Q: The target is a 3-keto-disaccharide hydrolase domain-containing protein from an unclassified Planctomycetota bacterium: MPKDFSNQLTGKGSLGEWEVIKDDTAPSIPNVIAQTSQEYFGYHFSMAVNEKEIYDDFELAVKFKGVKGREDQGGGPVWRYQDADNYYIARANPLENNFRVYKVVNGNRLQMDSARLNVNGNEWHTIKIIARKVQIQCFYDGQPCLDVSDGTFQKGKIGLWTKADAVTYFDDLEVRPIE

The starting binder is a nanobody, numbered sequentially rather than by an antibody scheme: QVQLVESGGGPVEAGGSLRLSCAASGRTDLSLTMAWFRQAPGKEREFLSVLIEDSRTPSIADSVKGRFTMSRDPAKITVYLQMNGLKPEDTAVYYCAATDGDNWRRFGLPSFYADWGQGTQVTVSS

In silico complex, binder last:
């Protein structure tokens, strides 16, 4: 488990395996944050949540590599996290070639928007979120892809997210508050 | 609104197999959670299985685990219920249901699902 992060789960099954490991392909060599568990049951969202600070409006960016998974691959950032059943996510999926933004409300995941685009597995990509009050803009590799308006959550913690058996590496998680 | 149409029901002998289909139409631009329920005469609707949005692995009710499984076609507009080792107790109307959310605590509740098919009759003779 990375420093200052807690292990969290939405749904069924065991907590994920979140580790700091070395990867020679890392954007910031040598260390990455990795979710490596492939133990899952149906509805299973593994998270590493930073417990240090809360944010309301911000730019949030992370790089990820979808390493493997048969049920799912990829992942992305969590923001305005309240608890394991209440937060926003954006995630890119190499198996499905899409980029989606969701909210999870009382454990109910609701898709807010979706873009079809190529998501190459086993390569590093960047997801960026700009949250200004109810406006949420999501970028994939610098390209603006999703733009939604939602007022369900106003502030909270940030984190990292994977689904099911997805093995995903993350690097360069950065948040910049918008004052 | 999503329209759901079940098919594949009918009479079958005990120990036999059936494959039910449920085709979705209408608002197929949504990733849907889709489920199978059944209702025997005089009984409440019983949850059987669910596939959430983009999942490939169903959650199956304990009562039919090992005999029933659920799958989805690659276009994600049709789901199937494969029923093996059928028993007279499996005689019921089988329903397909859908919603645009997923919630593991509520998958077994009929009220969670916004859209329902008309049902298909399965009759298992001894």
């Amino acid at each position: 488990m990375p420093k200052d992060f807690s292990n969290q789960l939405t749904g069924k099954g065991s907590l994920g395996e979140w580790e700091v490991i070395k990867d020679d392909t890392a954007p910031s060599i040598p260390n990455v944050i990795a979710q490596t568990s492939q133990e899952y049951f149906g509805y299973h969202f593994s998270m590493a949540v930073n417990e240090k600070e809360i944010y309301d409006d911000f730019e949030l960016a992370v790089k990820f590599k979808g390493v493997k998974g048969r049920e799912d691959q990829g992942g992305g950032p969590v923001w305005r996290y309240q608890d394991a059943d209440n937060y926003y996510i954006a995630r890119a999926n190499p198996l499905e070639n899409n980029f989606r933004v969701y909210k999870v409300v009382n454990g109910n995941r609701l898709q807010m928007d979706s873009a079809r685009l190529n998501v190459n597995g086993n390569e590093w990509h960047t997801i960026k979120i700009i949250a200004r009050k109810v406006q949420i803009q999501c970028f994939y590799d610098g390209q603006p892809c999703l733009d939604v308006s939602d007022g369900t959550f106003q502030k909270g913690k940030i984190g990292l997210w994977t689904k099911a058996d997805a093995v995903t590496y993350f690097d360069d998680l950065e948040v910049r508050p918008i004052e | 609104q999503v329209q759901l149409v079940e098919s594949g029901g009918g009479p079958v002998e005990a120990g036999g197999s059936l494959r039910l289909s449920c085709a979705a139409s209408g608002r197929t631009d949504l990733s849907l959670t889709m489920a199978w329920f059944r209702q025997a005469p005089g009984k409440e609707r019983e949850f059987l299985s669910v596939l959430i949005e983009d999942s490939r692995t169903p959650s199956i009710a304990d009562s039919v685990k090992g005999r029933f499984t659920m799958s989805r076609d690659p276009a994600k507009i049709t789901v199937y219920l494969q029923m093996n080792g059928l028993k007279p107790e499996d005689t019921a109307v089988y329903y397909c249901a859908a919603t645009d959310g997923d919630n593991w605590r509520r998958f077994g509740l009929p009220s969670f699902y916004a859209d329902w098919g008309q049902g298909t009759q399965v009759t298992v003779s001894s």

Where does it sit?

A: CDR3 lies against the target's Tyr43, Asn108 and Arg109, while CDR2 meets target Glu71, Arg91 and Lys163. All structures and outcomes here are computed, not measured. Each variant is compared with the template, the best design so far.

Q: Does Gly101Ser, in CDR3, weaken or strengthen the predicted association?

A: It weakens it greatly. Gly101 only grazes target Asn108, Arg109 and Leu110, yet serine leaves no reliable pose. Such faint contacts don't explain the loss.

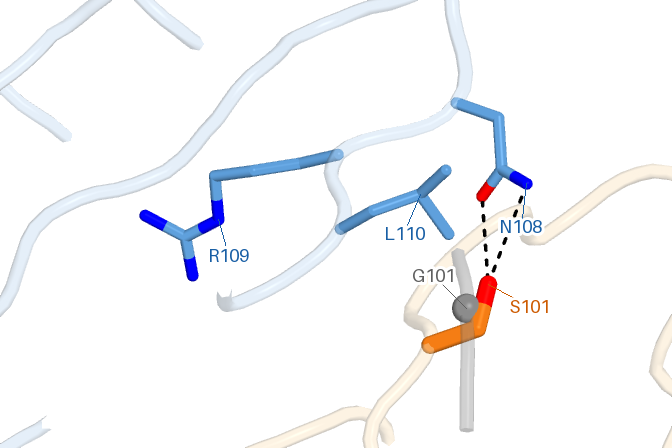
Gly101Ser beside target Asn108, Arg109 and Leu110, with the old residue gray, the new orange and the target blue. Here and below, any dashes link polar atoms that lie close in one sampled model; the text follows the consensus of the predictions, so the two can differ.

Q: Is Arg56Pro/Asn103Leu/Arg106Leu harmful or helpful?

A: Very harmful, the model suggests. Arg56's backbone hydrogen-bonds to target Glu71, Asn103 bonds to the backbone of target Asn106, and Arg106 has no steady partner. The variant finds no convincing placement. Proline lacks a backbone NH, but no single swap can be blamed.

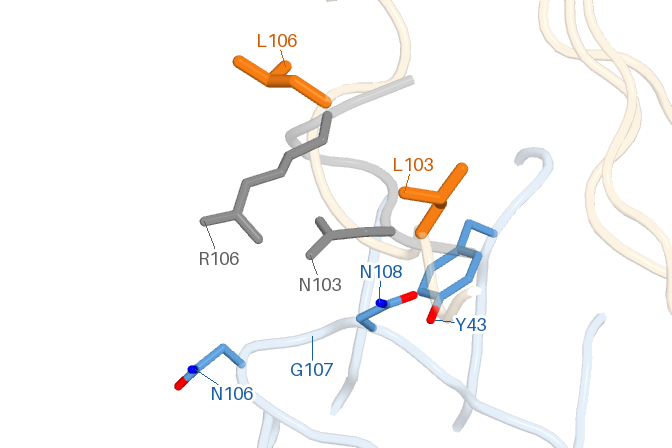
Asn103Leu and Arg106Leu, overlaid on the template's pose, near target Tyr43 and Asn106 to Asn108.

Q: Consider Asn103Ile alone. Does it raise, lower or preserve predicted binding?

A: It lowers it sharply. Asn103 also rests against target Gly107 and Asn108, whereas isoleucine yields no dependable pose. Branching next to the backbone may suit this loop poorly.

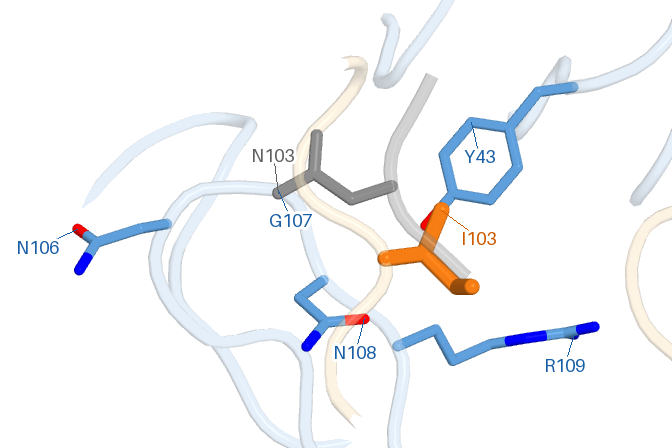
Asn103Ile, overlaid on the template's pose, near target Tyr43 and Asn106 to Arg109.

Q: Does Asp54Gln/Thr57Val, in CDR2, weaken or strengthen the modelled grip?

A: It weakens it severely, and the pose becomes uncertain. Asp54 forms salt bridges with target Arg91 and Lys163, despite acidic neighbors, and Thr57 hydrogen-bonds to target Glu71. Losing either the charge or the hydroxyl could be responsible.

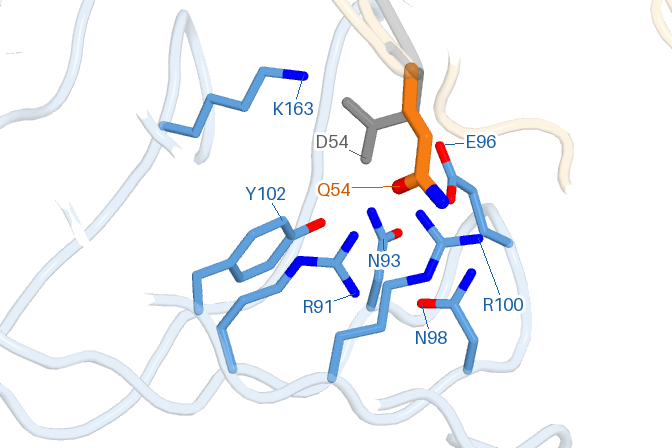
Asp54Gln, overlaid on the template's pose, near target Arg91, Glu96 and Lys163.

Q: Would Asp100Gln/Gly101Ser/Ala114Asp, all in CDR3, tighten or loosen the grip?

A: Tighten it, as predicted, so this becomes the template. Binder positions 100 and 101 still only brush target Arg109 and Leu110, and binder 114 has no steady contact. Asn103 trades its hydrogen bond to target Asn106 for one to Asn108. Since Gly101Ser alone fares badly, its companions may reshape the loop to accommodate it.

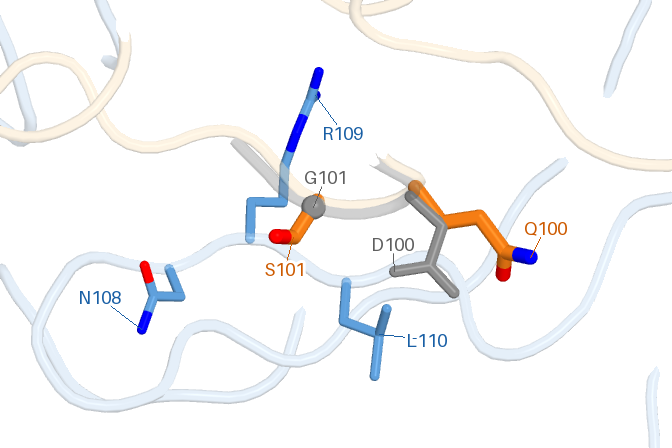
Gly101Ser and Asp100Gln beside target Asn108, Arg109 and Leu110.

Q: What is your best estimate for Asp54Pro/Arg56Met?

A: Much weaker binding, by this estimate. Asp54 pairs with target Arg91, and Arg56 contacts target Glu71 and Leu95, but the variant has no settled position. It removes both charges and constrains the backbone, so the cause is unresolved.

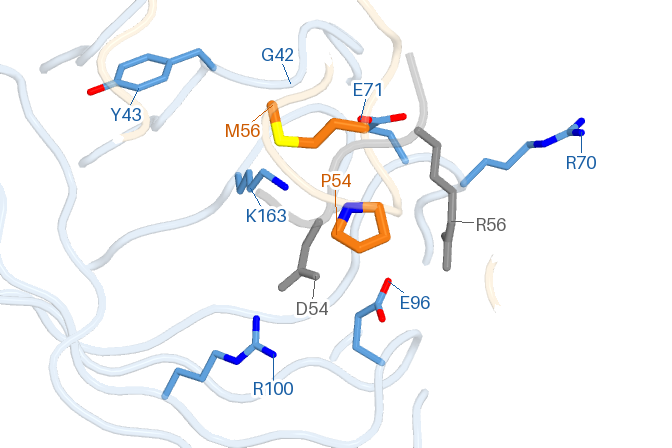
Asp54Pro and Arg56Met, overlaid on the template's pose, near target Glu71, Glu96 and Lys163.

Q: Does Leu30Asn/Thr57Arg/Asp102Glu weaken or strengthen the computed association?

A: It weakens it greatly, leaving no trustworthy pose. Leu30, in CDR1, has no steady contact, but Thr57 bonds to target Glu71, and Asp102 holds target Arg109 through both backbone and salt bridge. Glutamate keeps the charge but may overreach, though the other swaps could matter as much.

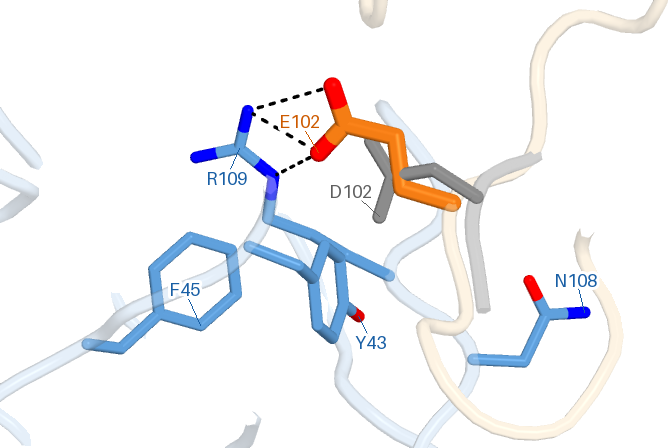
Asp102Glu near target Tyr43, Phe45, Asn108 and Arg109.

Q: Is Ser31Ile/Ile52Ser harmful or helpful?

A: Helpful, according to the prediction, and both swaps enter the template. Binder position 31 gives up a hydrogen bond to target Arg100 and merely skims Gln111, while position 52 leaves target Gly42 and Tyr43. The pose shifts, costing CDR2 its salt bridges to target Arg91 and Arg109. In exchange, CDR1's Arg27 pairs with target Asp113, and Asp29's backbone bonds to target Arg100 and Gln111. The gain probably comes from this repositioning.

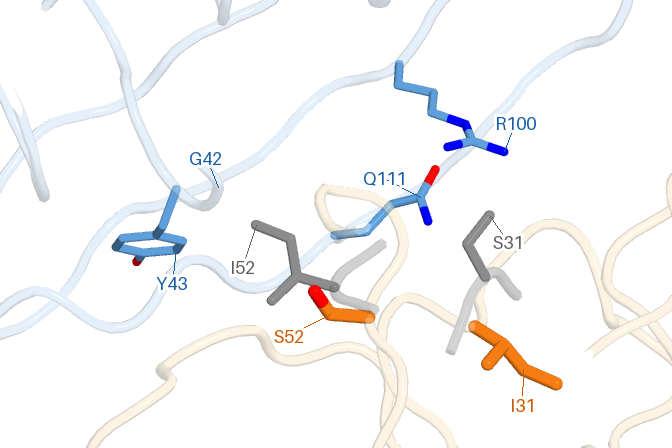
Ile52Ser and Ser31Ile with target Gly42, Tyr43, Arg100 and Gln111.

Q: Consider the reversion Ser101Gly. Does it raise, lower or preserve predicted binding?

A: It lowers it sharply. Both residues only graze target Arg109 and Leu110, so contacts offer no explanation. Perhaps serine, unwelcome in the starting loop, steadies the altered one.

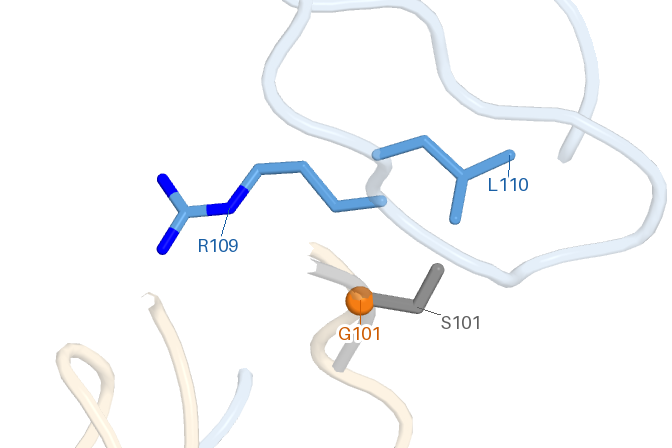
Ser101Gly beside target Arg109 and Leu110.

Q: Does Asp29Gln weaken or strengthen the modelled grip?

A: It weakens it severely. Besides its backbone bonds, Asp29 rests on target Ser114, while glutamine gives no reliable pose. The short, acidic side chain may help hold CDR1's backbone in position.

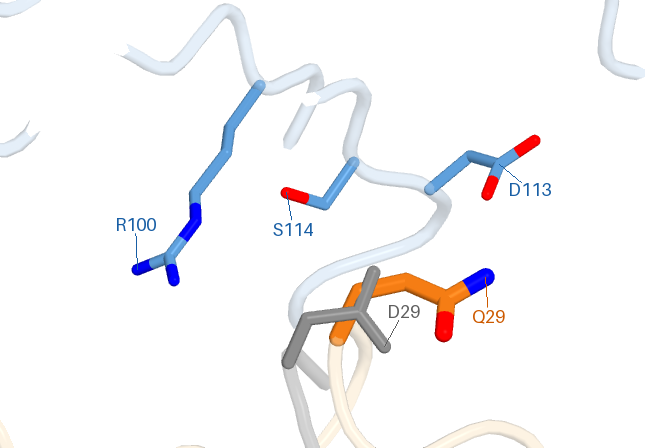
Asp29Gln near target Arg100, Asp113 and Ser114.

Q: Would Asn103Leu by itself tighten or loosen the grip?

A: Tighten it, the model suggests, and it joins the template. Asparagine bonds to and rests on target Asn108. Leucine bonds there through its backbone and spreads onto target Tyr43 and Gly107, while binder Ser101 gains a hydrogen bond to Asn108. Added nonpolar contact plausibly outweighs a few losses in CDR1 and CDR2. The earlier setbacks with leucine and isoleucine involve a different template, and companion swaps or a different shape.

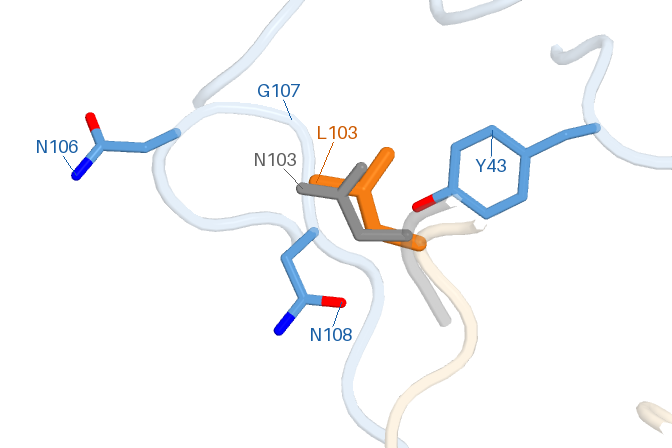
Asn103Leu with target Tyr43, Asn106, Gly107 and Asn108.

Q: What is your best estimate for Leu30Phe/Ser101Gly?

A: Far weaker binding, by this estimate, with no convincing placement. Leu30 now lies against target Gln111 and Asp113, where a ring might crowd. But glycine cannot make Ser101's bond to target Asn108, and that reversion is already costly alone, so phenylalanine's share is unknown.

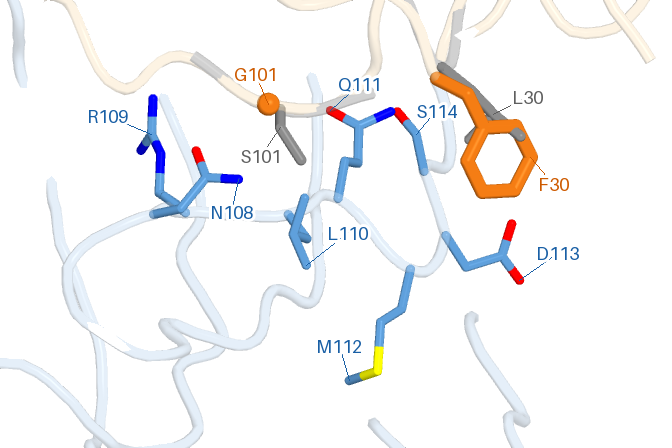
Leu30Phe and Ser101Gly along target Asn108 to Ser114.

Q: Does Asp29Phe weaken or strengthen the predicted association?

A: It weakens it greatly. Phenylalanine keeps the backbone bond to target Gln111 and leans on Asp113, but loses the bond to Arg100. Binder Arg27's salt bridge and Leu30's hold on target Gln111 also go, and gains elsewhere don't compensate. As with glutamine, a larger, uncharged residue seems to unsettle CDR1.

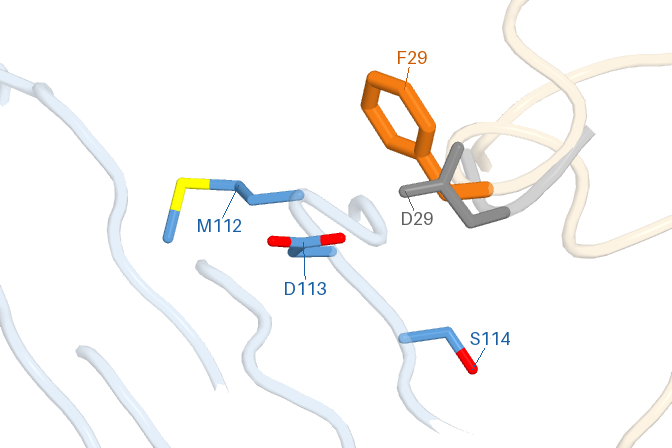
Asp29Phe, with the template overlaid on the variant's pose, near target Met112, Asp113 and Ser114.

Q: Is Phe112Thr, in CDR3, harmful or helpful?

A: Very harmful, as modelled. Phe112 only brushes target Asn108, and threonine makes no steady contact. Binder Trp104 gains contacts, but Ser101 loses its bond to target Asn108, and Leu103 leaves target Tyr43 and Gly107. The ring may brace the loop from within.

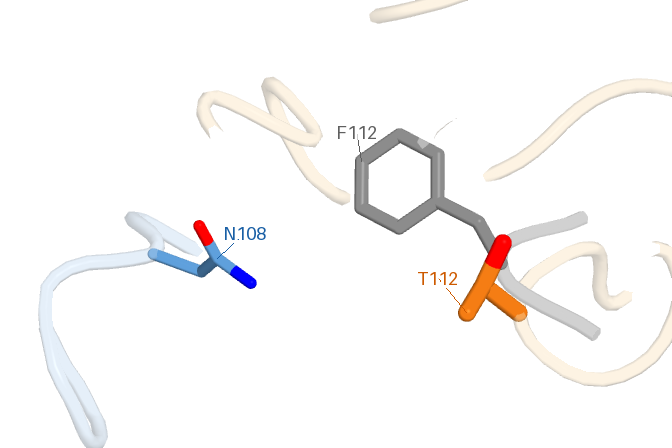
Phe112Thr beside target Asn108.

Q: Consider Arg27Trp. Does it raise, lower or preserve predicted binding?

A: It lowers it sharply, and no dependable pose remains. Tryptophan cannot replace arginine's salt bridge with target Asp113, which likely anchors CDR1.

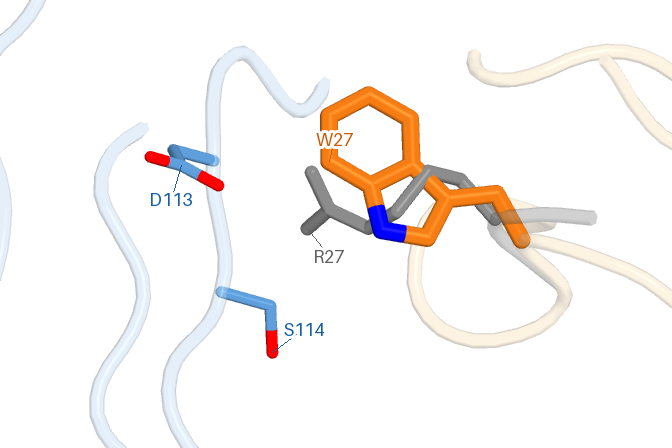
Arg27Trp near target Asp113 and Ser114.

Q: Which design comes out best?

A: The one carrying Ser31Ile/Ile52Ser/Asp100Gln/Gly101Ser/Asn103Leu/Ala114Asp, with a confidently modelled interface and far better predicted binding than the start: QVQLVESGGGPVEAGGSLRLSCAASGRTDLILTMAWFRQAPGKEREFLSVLSEDSRTPSIADSVKGRFTMSRDPAKITVYLQMNGLKPEDTAVYYCAATQSDLWRRFGLPSFYDDWGQGTQVTVSS

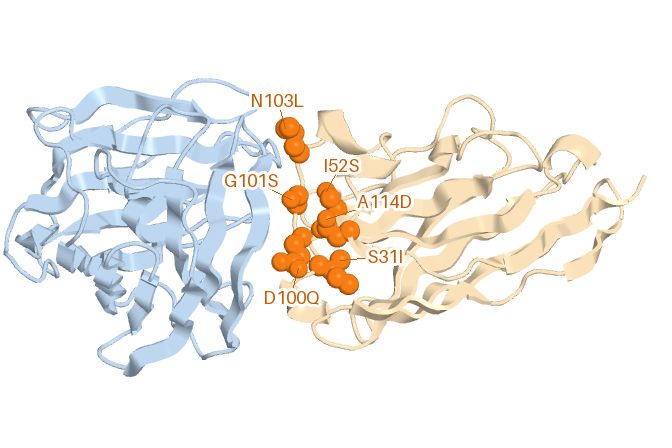
The final complex, with the target pale blue, the binder pale orange and side chains that differ from the start as orange spheres.

Q: What does this target want from a binder?

A: The predictions favor backbone hydrogen bonds along the target's Asn108 to Asp113 strand, made by binder Asp29, Leu30, Gln100, Asp102 and Leu103. Complementary charges accompany them: binder Arg27 with target Asp113, and binder Asp102 with target Arg109. CDR2's Glu53, Asp54 and Arg56 pair with target Arg100, Lys163 and Glu71, respectively, though none is tested alone. Target Tyr43 suits the nonpolar surfaces of binder Leu103 and Trp104.

The predictions also favor residues that seem to shape the binder's loops: a short acid at 29, an aromatic at 112, and serine at 101 in the altered CDR3. They argue against removing the charge at 27, placing larger neutral residues at 29, and assuming that a swap behaves alike in every template.